The target was the catalytic region of an integrase from Candidatus Scalindua japonica.

Target sequence: MPRRKKVSKVKGRRICQNRTISKPDELWELDLKYGYIHGEERFYFILIIIDVFVRYVVNYHIGLSCTGKDLVLALNIAVEKHKLDTNQLIIRSDNGSQMTSKVFIKNMESYNNEVIHELIPPATPNKNAHVEAFNSILEIEFMQVRYFHSYGQAYDETIEFIDKYNTERIHGLLNWNTPIEARKAYLNGGNLG

Starting nanobody, numbered sequentially along its chain: QVQLQESGGGLVQPGGSLRLSCAASGRIYSDDMMSWFRQAPGKEREFVATALVGSSQKFYADSVQGRFTVSRDNAKNTVYLQMNSLKPEDTAVYYCAIAQVRDGYLEYKYWGQGTQVTVSS

Computed backbone of the complex, before any changes:
Amino acid sequence: MPRRKKVSKVKGRRICQNRTISKPDELWELDLKYGYIHGEERFYFILIIIDVFVRYVVNYHIGLSCTGKDLVLALNIAVEKHKLDTNQLIIRSDNGSQMTSKVFIKNMESYNNEVIHELIPPATPNKNAHVEAFNSILEIEFMQVRYFHSYGQAYDETIEFIDKYNTERIHGLLNWNTPIEARKAYLNGGNLG
Amino acid sequence: QVQLQESGGGLVQPGGSLRLSCAASGRIYSDDMMSWFRQAPGKEREFVATALVGSSQKFYADSVQGRFTVSRDNAKNTVYLQMNSLKPEDTAVYYCAIAQVRDGYLEYKYWGQGTQVTVSS
Repeated sequence: MPRRKKVSKVKGRRICQNRTISKPDELWELDLKYGYIHGEERFYFILIIIDVFVRYVVNYHIGLSCTGKDLVLALNIAVEKHKLDTNQLIIRSDNGSQMTSKVFIKNMESYNNEVIHELIPPATPNKNAHVEAFNSILEIEFMQVRYFHSYGQAYDETIEFIDKYNTERIHGLLNWNTPIEARKAYLNGGNLG
Repeated sequence: QVQLQESGGGLVQPGGSLRLSCAASGRIYSDDMMSWFRQAPGKEREFVATALVGSSQKFYADSVQGRFTVSRDNAKNTVYLQMNSLKPEDTAVYYCAIAQVRDGYLEYKYWGQGTQVTVSS
């Protein structure tokens, strides 16, 4: 088989572009947030992989640590489980330390241009408008109103919040459907009715 | 390689206000946290507040929620702590700290020398 064209240009970073997104699994965003565990006086990581078109969290990593390996594992599971066709998938993130790790870079190369990473530059207004709705919901409805006594509590409640967000939270921009309903509708060849 | 310098401490009456500043020099990453801690005589150092460098996330200890506000000036790499409705229990040395992600863990590696806040009549 011929060798695939490289996207692993050293030093070069792929900068995010304006794109028209028309269905699920064309554009995902990686987003790293923190939670605070009051009872243990320490932080935990909340890594989210979200499909910005249907506002669906495709996978996550929650932990007292978040390495490049944790990111790669969460991403590979999401790609294997949810990306079912040959269309190119764009993954966007900021330039966090996990996204610049050697293991992440090697993982992106292993996708052979089927999954491509784009960097969101600092101070890029309106590129993240759809994703900021999830970030606001997480921050306002969960992070700012919860007190966690332990990591175990924080872990369980964060997973429960993400599950309920996907399965129970309706959105006006999704014609008052939940993220999972919207995703299923578009993946079955339909649209929101 | 990050240096931190606090300022703004002093003596204030109960119910009064103070604003602390912490200027950071050196390399600051977007996933870093700039945090305030305090240590009263005879007590363990405790968390007060934090602001993330690359996001709007902020966190507060229960004892200061609603009275203290943390903020950042990105252009100056400076974090502020606005302390309102001060109580004698807020008397402590206040420390600025930077947490950085190292090997996937959040670690408070850099600390300032502290600034004294005294609340007394």

Every structure and binding change you will meet here was computed, not measured.

## Y108L

We began in the binder's CDR3, where Y108 only grazed the target's F43. Given Y108L, predicted binding dropped.

The leucine found no stable contact, and the binder's framework residue F47 lost its packing against target Y36. So the tyrosine may have helped position its neighbours. The starting nanobody remained the best design so far.

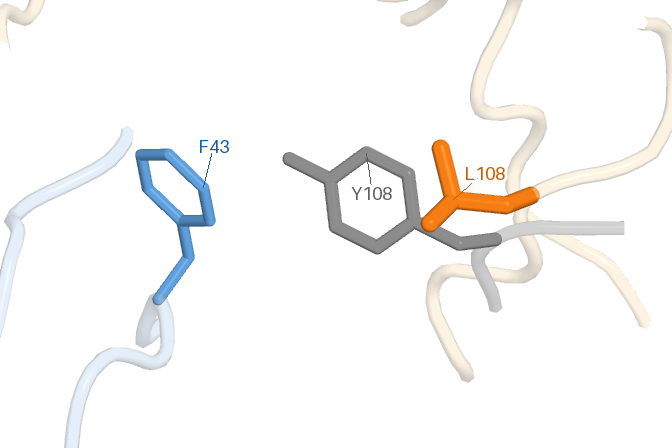
Y108L beside target F43, with the old side chain in gray, the new one in orange and the target in blue. Only one of the repeated predictions is pictured each time, with dashes for its possible hydrogen bonds; a bond that most other predictions lack is treated as absent in the text.

## D31V/L106F

In CDR1, D31 hydrogen-bonded to target S97 and, through its backbone, to target Y34. In CDR3, L106 lay against target Y34 and F43. With D31V/L106F, computed binding went down sharply.

This mutant could not be placed reliably on the target, so we had no new contacts to read and no way to divide the blame.

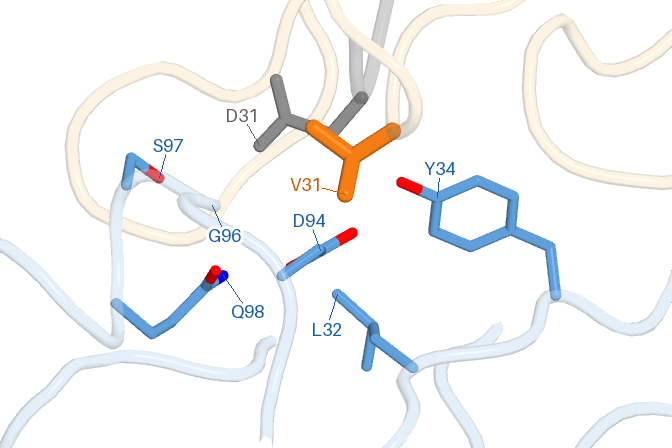
D31V among target Y34, D94 and S97.

## G104F/Y105R

The binder's G104 shared a backbone-to-backbone hydrogen bond with target C66, while its neighbour Y105 rested on target S65. The prediction classed G104F/Y105R as strongly affinity-reducing.

No trustworthy complex emerged. Adding bulk at the glycine and charge next door may have disturbed this stretch of CDR3, though either could have been enough.

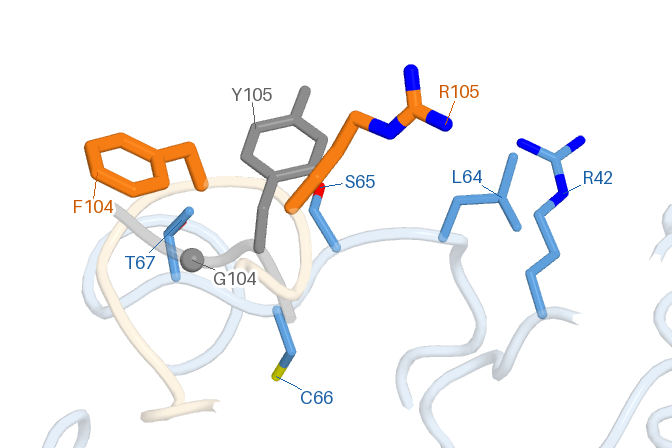
G104F/Y105R near target S65, C66 and T67.

## F59L/Y108D

F59, in CDR2, spread its ring across target Y34, G35, Y36 and F43, and the binder's Y108 brushed that same F43. Modelled binding, given F59L/Y108D, fell steeply.

The binding geometry became uncertain. Leucine probably covers an aromatic patch less well than phenylalanine, but remember that replacing Y108 alone had already been costly.

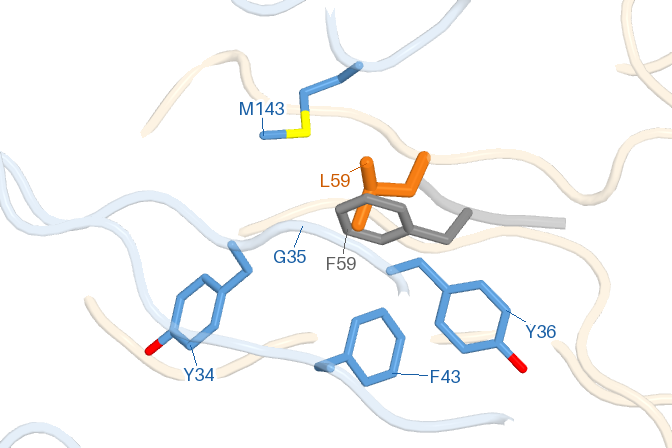
F59L facing target Y34, G35, Y36 and F43.

## G104S

This mutant changed only the CDR3 glycine that bonded to the backbone of target C66. For G104S, predicted binding went far down.

Even this small side chain left the nanobody without a dependable pose. Serine can make the same backbone bond, so the likely problem was a lack of room, or a loop conformation that suits glycine.

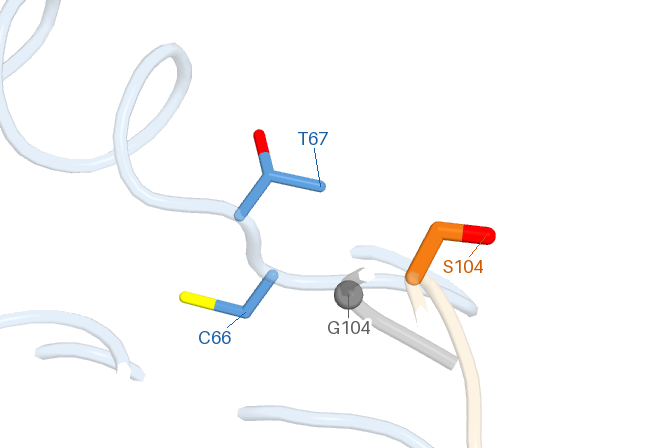
G104S next to target C66 and T67.

## T50A/F59M

Both substitutions were in CDR2, where T50 touched target F43 and F59 covered the aromatic patch around it. T50A/F59M came out as affinity-reducing in the prediction.

The placement was too doubtful for us to assign contacts. A shorter side chain at 50 and a flexible one at 59 may have loosened the packing, but their effects could not be separated.

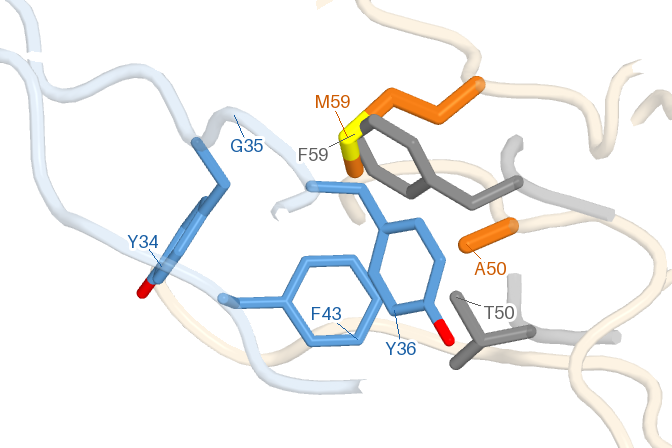
T50A/F59M with target Y34, Y36 and F43.

## D31G

We returned to the binder's D31, with its hydrogen bonds to target S97 and Y34. Given D31G, expected binding rose.

Glycine kept the backbone bond to Y34 and gave up the bond to S97. Why would losing a hydrogen bond help? One possibility is that the aspartate's negative charge sat poorly near the target's D94. We carried D31G forward in the best design so far.

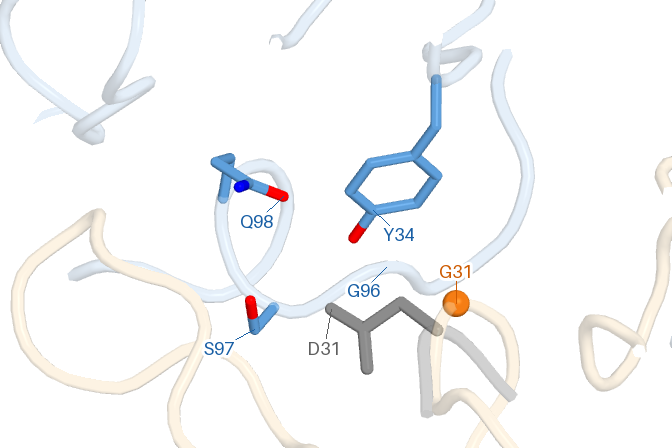
D31G alongside target Y34, G96, S97 and Q98.

## Y105W

Here the CDR3 tyrosine resting on target S65 became a larger aromatic. With Y105W, computed binding went down a long way.

There was no convincing bound arrangement. An aromatic ring alone was evidently not enough, and the site may depend on tyrosine's particular shape or its hydroxyl.

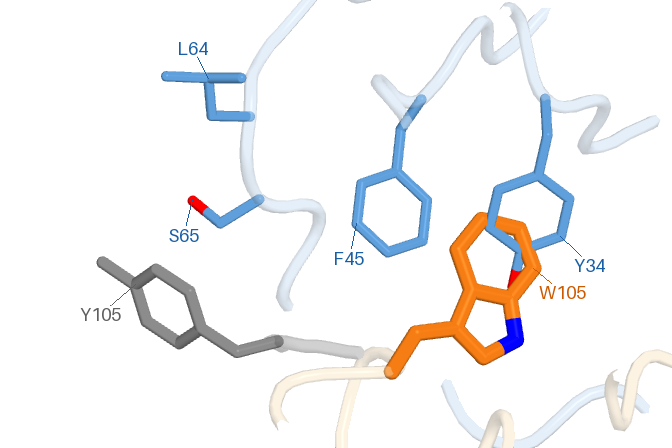
Y105W laid onto the earlier design's pose, near target F45, L64 and S65.

## F59R/Y105S

This pair replaced two binder rings, F59 on the target's aromatic patch and Y105 on target S65. F59R/Y105S was predicted to reduce affinity greatly.

Again the complex was unresolved. A charge on a hydrophobic surface and lost packing in CDR3 were both plausible causes.

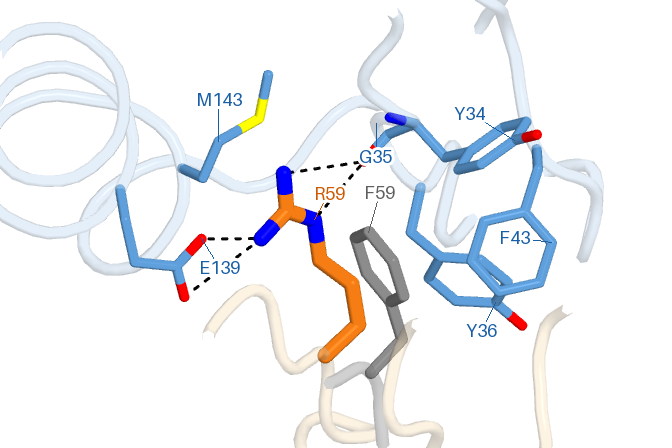
F59R with target Y34, Y36, F43 and E139.

## L52V

L52, in CDR2, leaned against target Y34. Given L52V, the nanobody's modelled binding rose.

Valine leaned against the same tyrosine, so the contacts did not explain the gain. Perhaps the shorter, more rigid side chain fitted more easily. L52V joined D31G in the best design so far.

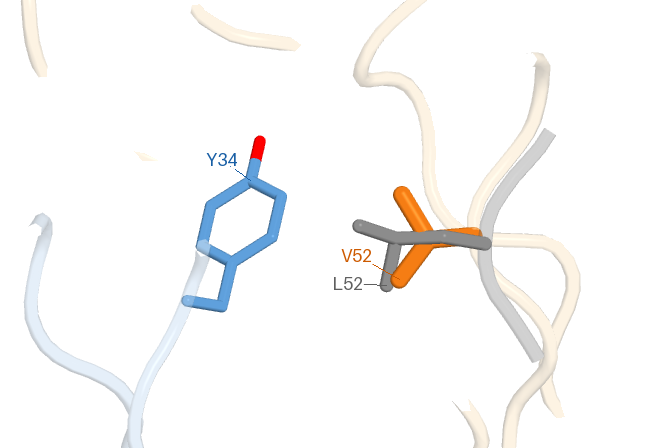
L52V against target Y34.

## G104F/L106Q

Back in CDR3, G104 held the backbone of target C66, and L106 sat on target Y34 and F43. For G104F/L106Q, predicted binding went down heavily.

This time we could inspect the result. F104 touched target T67, with the C66 bond gone. Q106 left Y34, packed against target F43 and F45, and hydrogen-bonded to the F43 backbone, while the binder's V101 lost hold of F45. The new contacts apparently could not make up for the original seating of the loop.

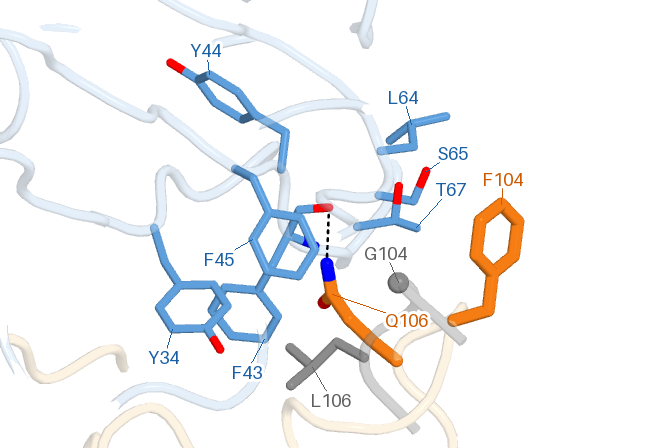
G104F/L106Q among target Y34, F43, F45 and T67.

## G31I/M33I

In CDR1, G31 bonded to target Y34 through its backbone, and M33 nestled against target Y34 and F43. The computation put G31I/M33I down as strongly affinity-reducing.

No reliable pose remained. Isoleucine branches close to the backbone and could have crowded either position. Valine at 31 had also been part of a large loss, but neither was tested alone.

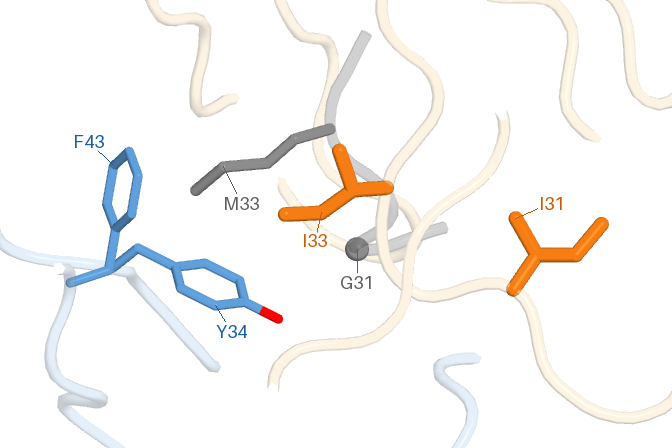
G31I/M33I beside target Y34 and F43.

## G31N/V101P

The binder's G31, bonded to target Y34, now changed together with V101, which touched target F45 from CDR3. Given G31N/V101P, expected binding stayed about level.

N31 kept the backbone bond, packed against target L32 and Y34, and hydrogen-bonded to target D94. P101 retained F45 and added a backbone bond to target S97, and the binder's L106 reached F45 too. These extra contacts brought no clear gain, perhaps because burying polar groups has a cost. Neither substitution was kept.

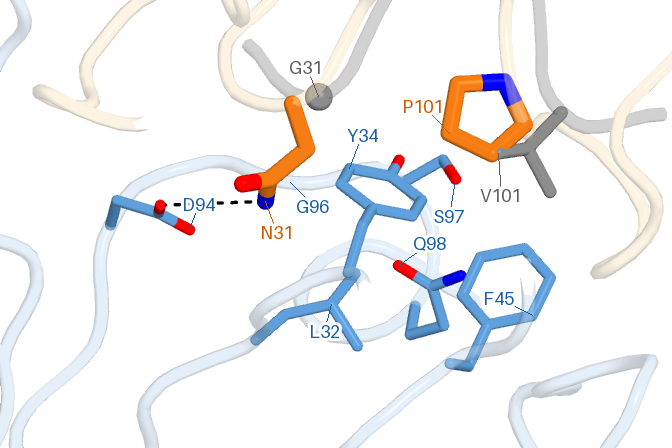
G31N/V101P with target L32, Y34, F45, D94 and S97.

## G31N/R102S

The same CDR1 glycine, with its bond to target Y34, was paired here with CDR3's R102, which had no lasting target contact. With G31N/R102S, predicted binding more or less stayed put.

N31 again kept the backbone bond and touched target L32 and Y34, though without the D94 bond. S102 found no steady partner. Position 31 seemed to tolerate an uncharged asparagine, but the best design so far kept G31 and R102.

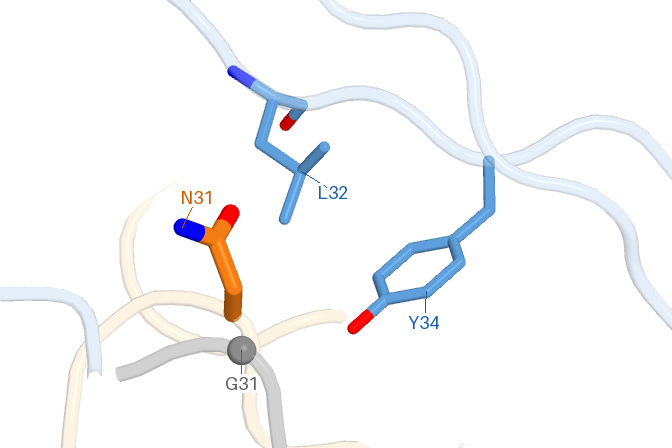
G31N near target L32 and Y34.

## Y105G/Y108S

Of these two CDR3 tyrosines, Y105 lay on target S65 and Y108 skimmed target F43. Y105G/Y108S was computed to be severely affinity-reducing.

G105 made only glancing contact with target F45, S108 made no stable contact, and the binder's T50 came away from F43. The rings may have supported the wider binding surface, in line with what Y108L suggested.

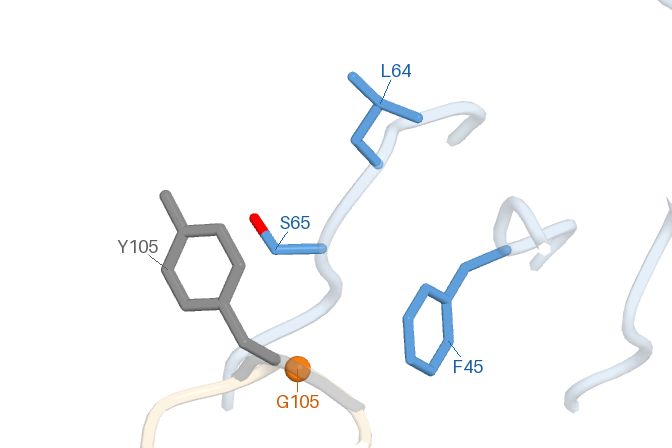
Y105G by target F45, L64 and S65.

## I28L/S30I

In CDR1, I28 had no regular partner on the target, while S30 hydrogen-bonded to target D94. Given I28L/S30I, predicted binding rose.

L28 still made no steady contact, and I30 packed against D94 in place of the hydrogen bond. That packing may have been worth more than the polar bond, or L28 may have adjusted the loop. Both substitutions were carried forward.

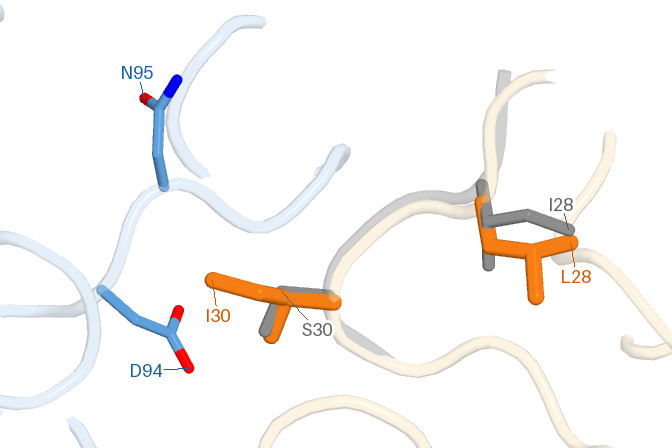
I28L/S30I with target D94 and N95.

## What the target wanted

The best design overall carried I28L/S30I/D31G/L52V. Its predicted binding was far better than the starting nanobody's, and its interface was modelled with confidence.

Final sequence: QVQLQESGGGLVQPGGSLRLSCAASGRLYIGDMMSWFRQAPGKEREFVATAVVGSSQKFYADSVQGRFTVSRDNAKNTVYLQMNSLKPEDTAVYYCAIAQVRDGYLEYKYWGQGTQVTVSS

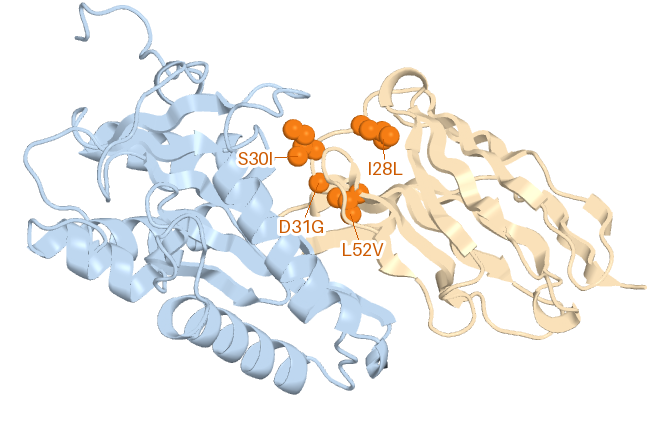
The whole final complex, with the target in pale blue, the binder in pale orange and the side chains changed by I28L/S30I/D31G/L52V as orange spheres.

So what should you take away? The predictions favored a largely hydrophobic cover over the target's Y34, Y36 and F43, supplied by the binder's M33, F47, T50, V52, F59 and L106. Hydrogen bonds from the binder's G31 backbone and Q57 also held Y34. In CDR3, they favored glycine at 104 against the backbone of target C66, tyrosine at 105 on target S65, a nonpolar residue at 101 on target F45, and a supporting tyrosine at 108.

The room for predicted improvement lay in CDR1 and CDR2: glycine at 31, with asparagine apparently tolerated, a compact valine at 52, and leucine at 28 together with isoleucine at 30.

The predictions argued against a side chain at 104, tryptophan at 105 and leucine at 108. They also disfavored replacing M33, F59 or L106, or putting valine or isoleucine at 31, although that evidence came only from paired substitutions.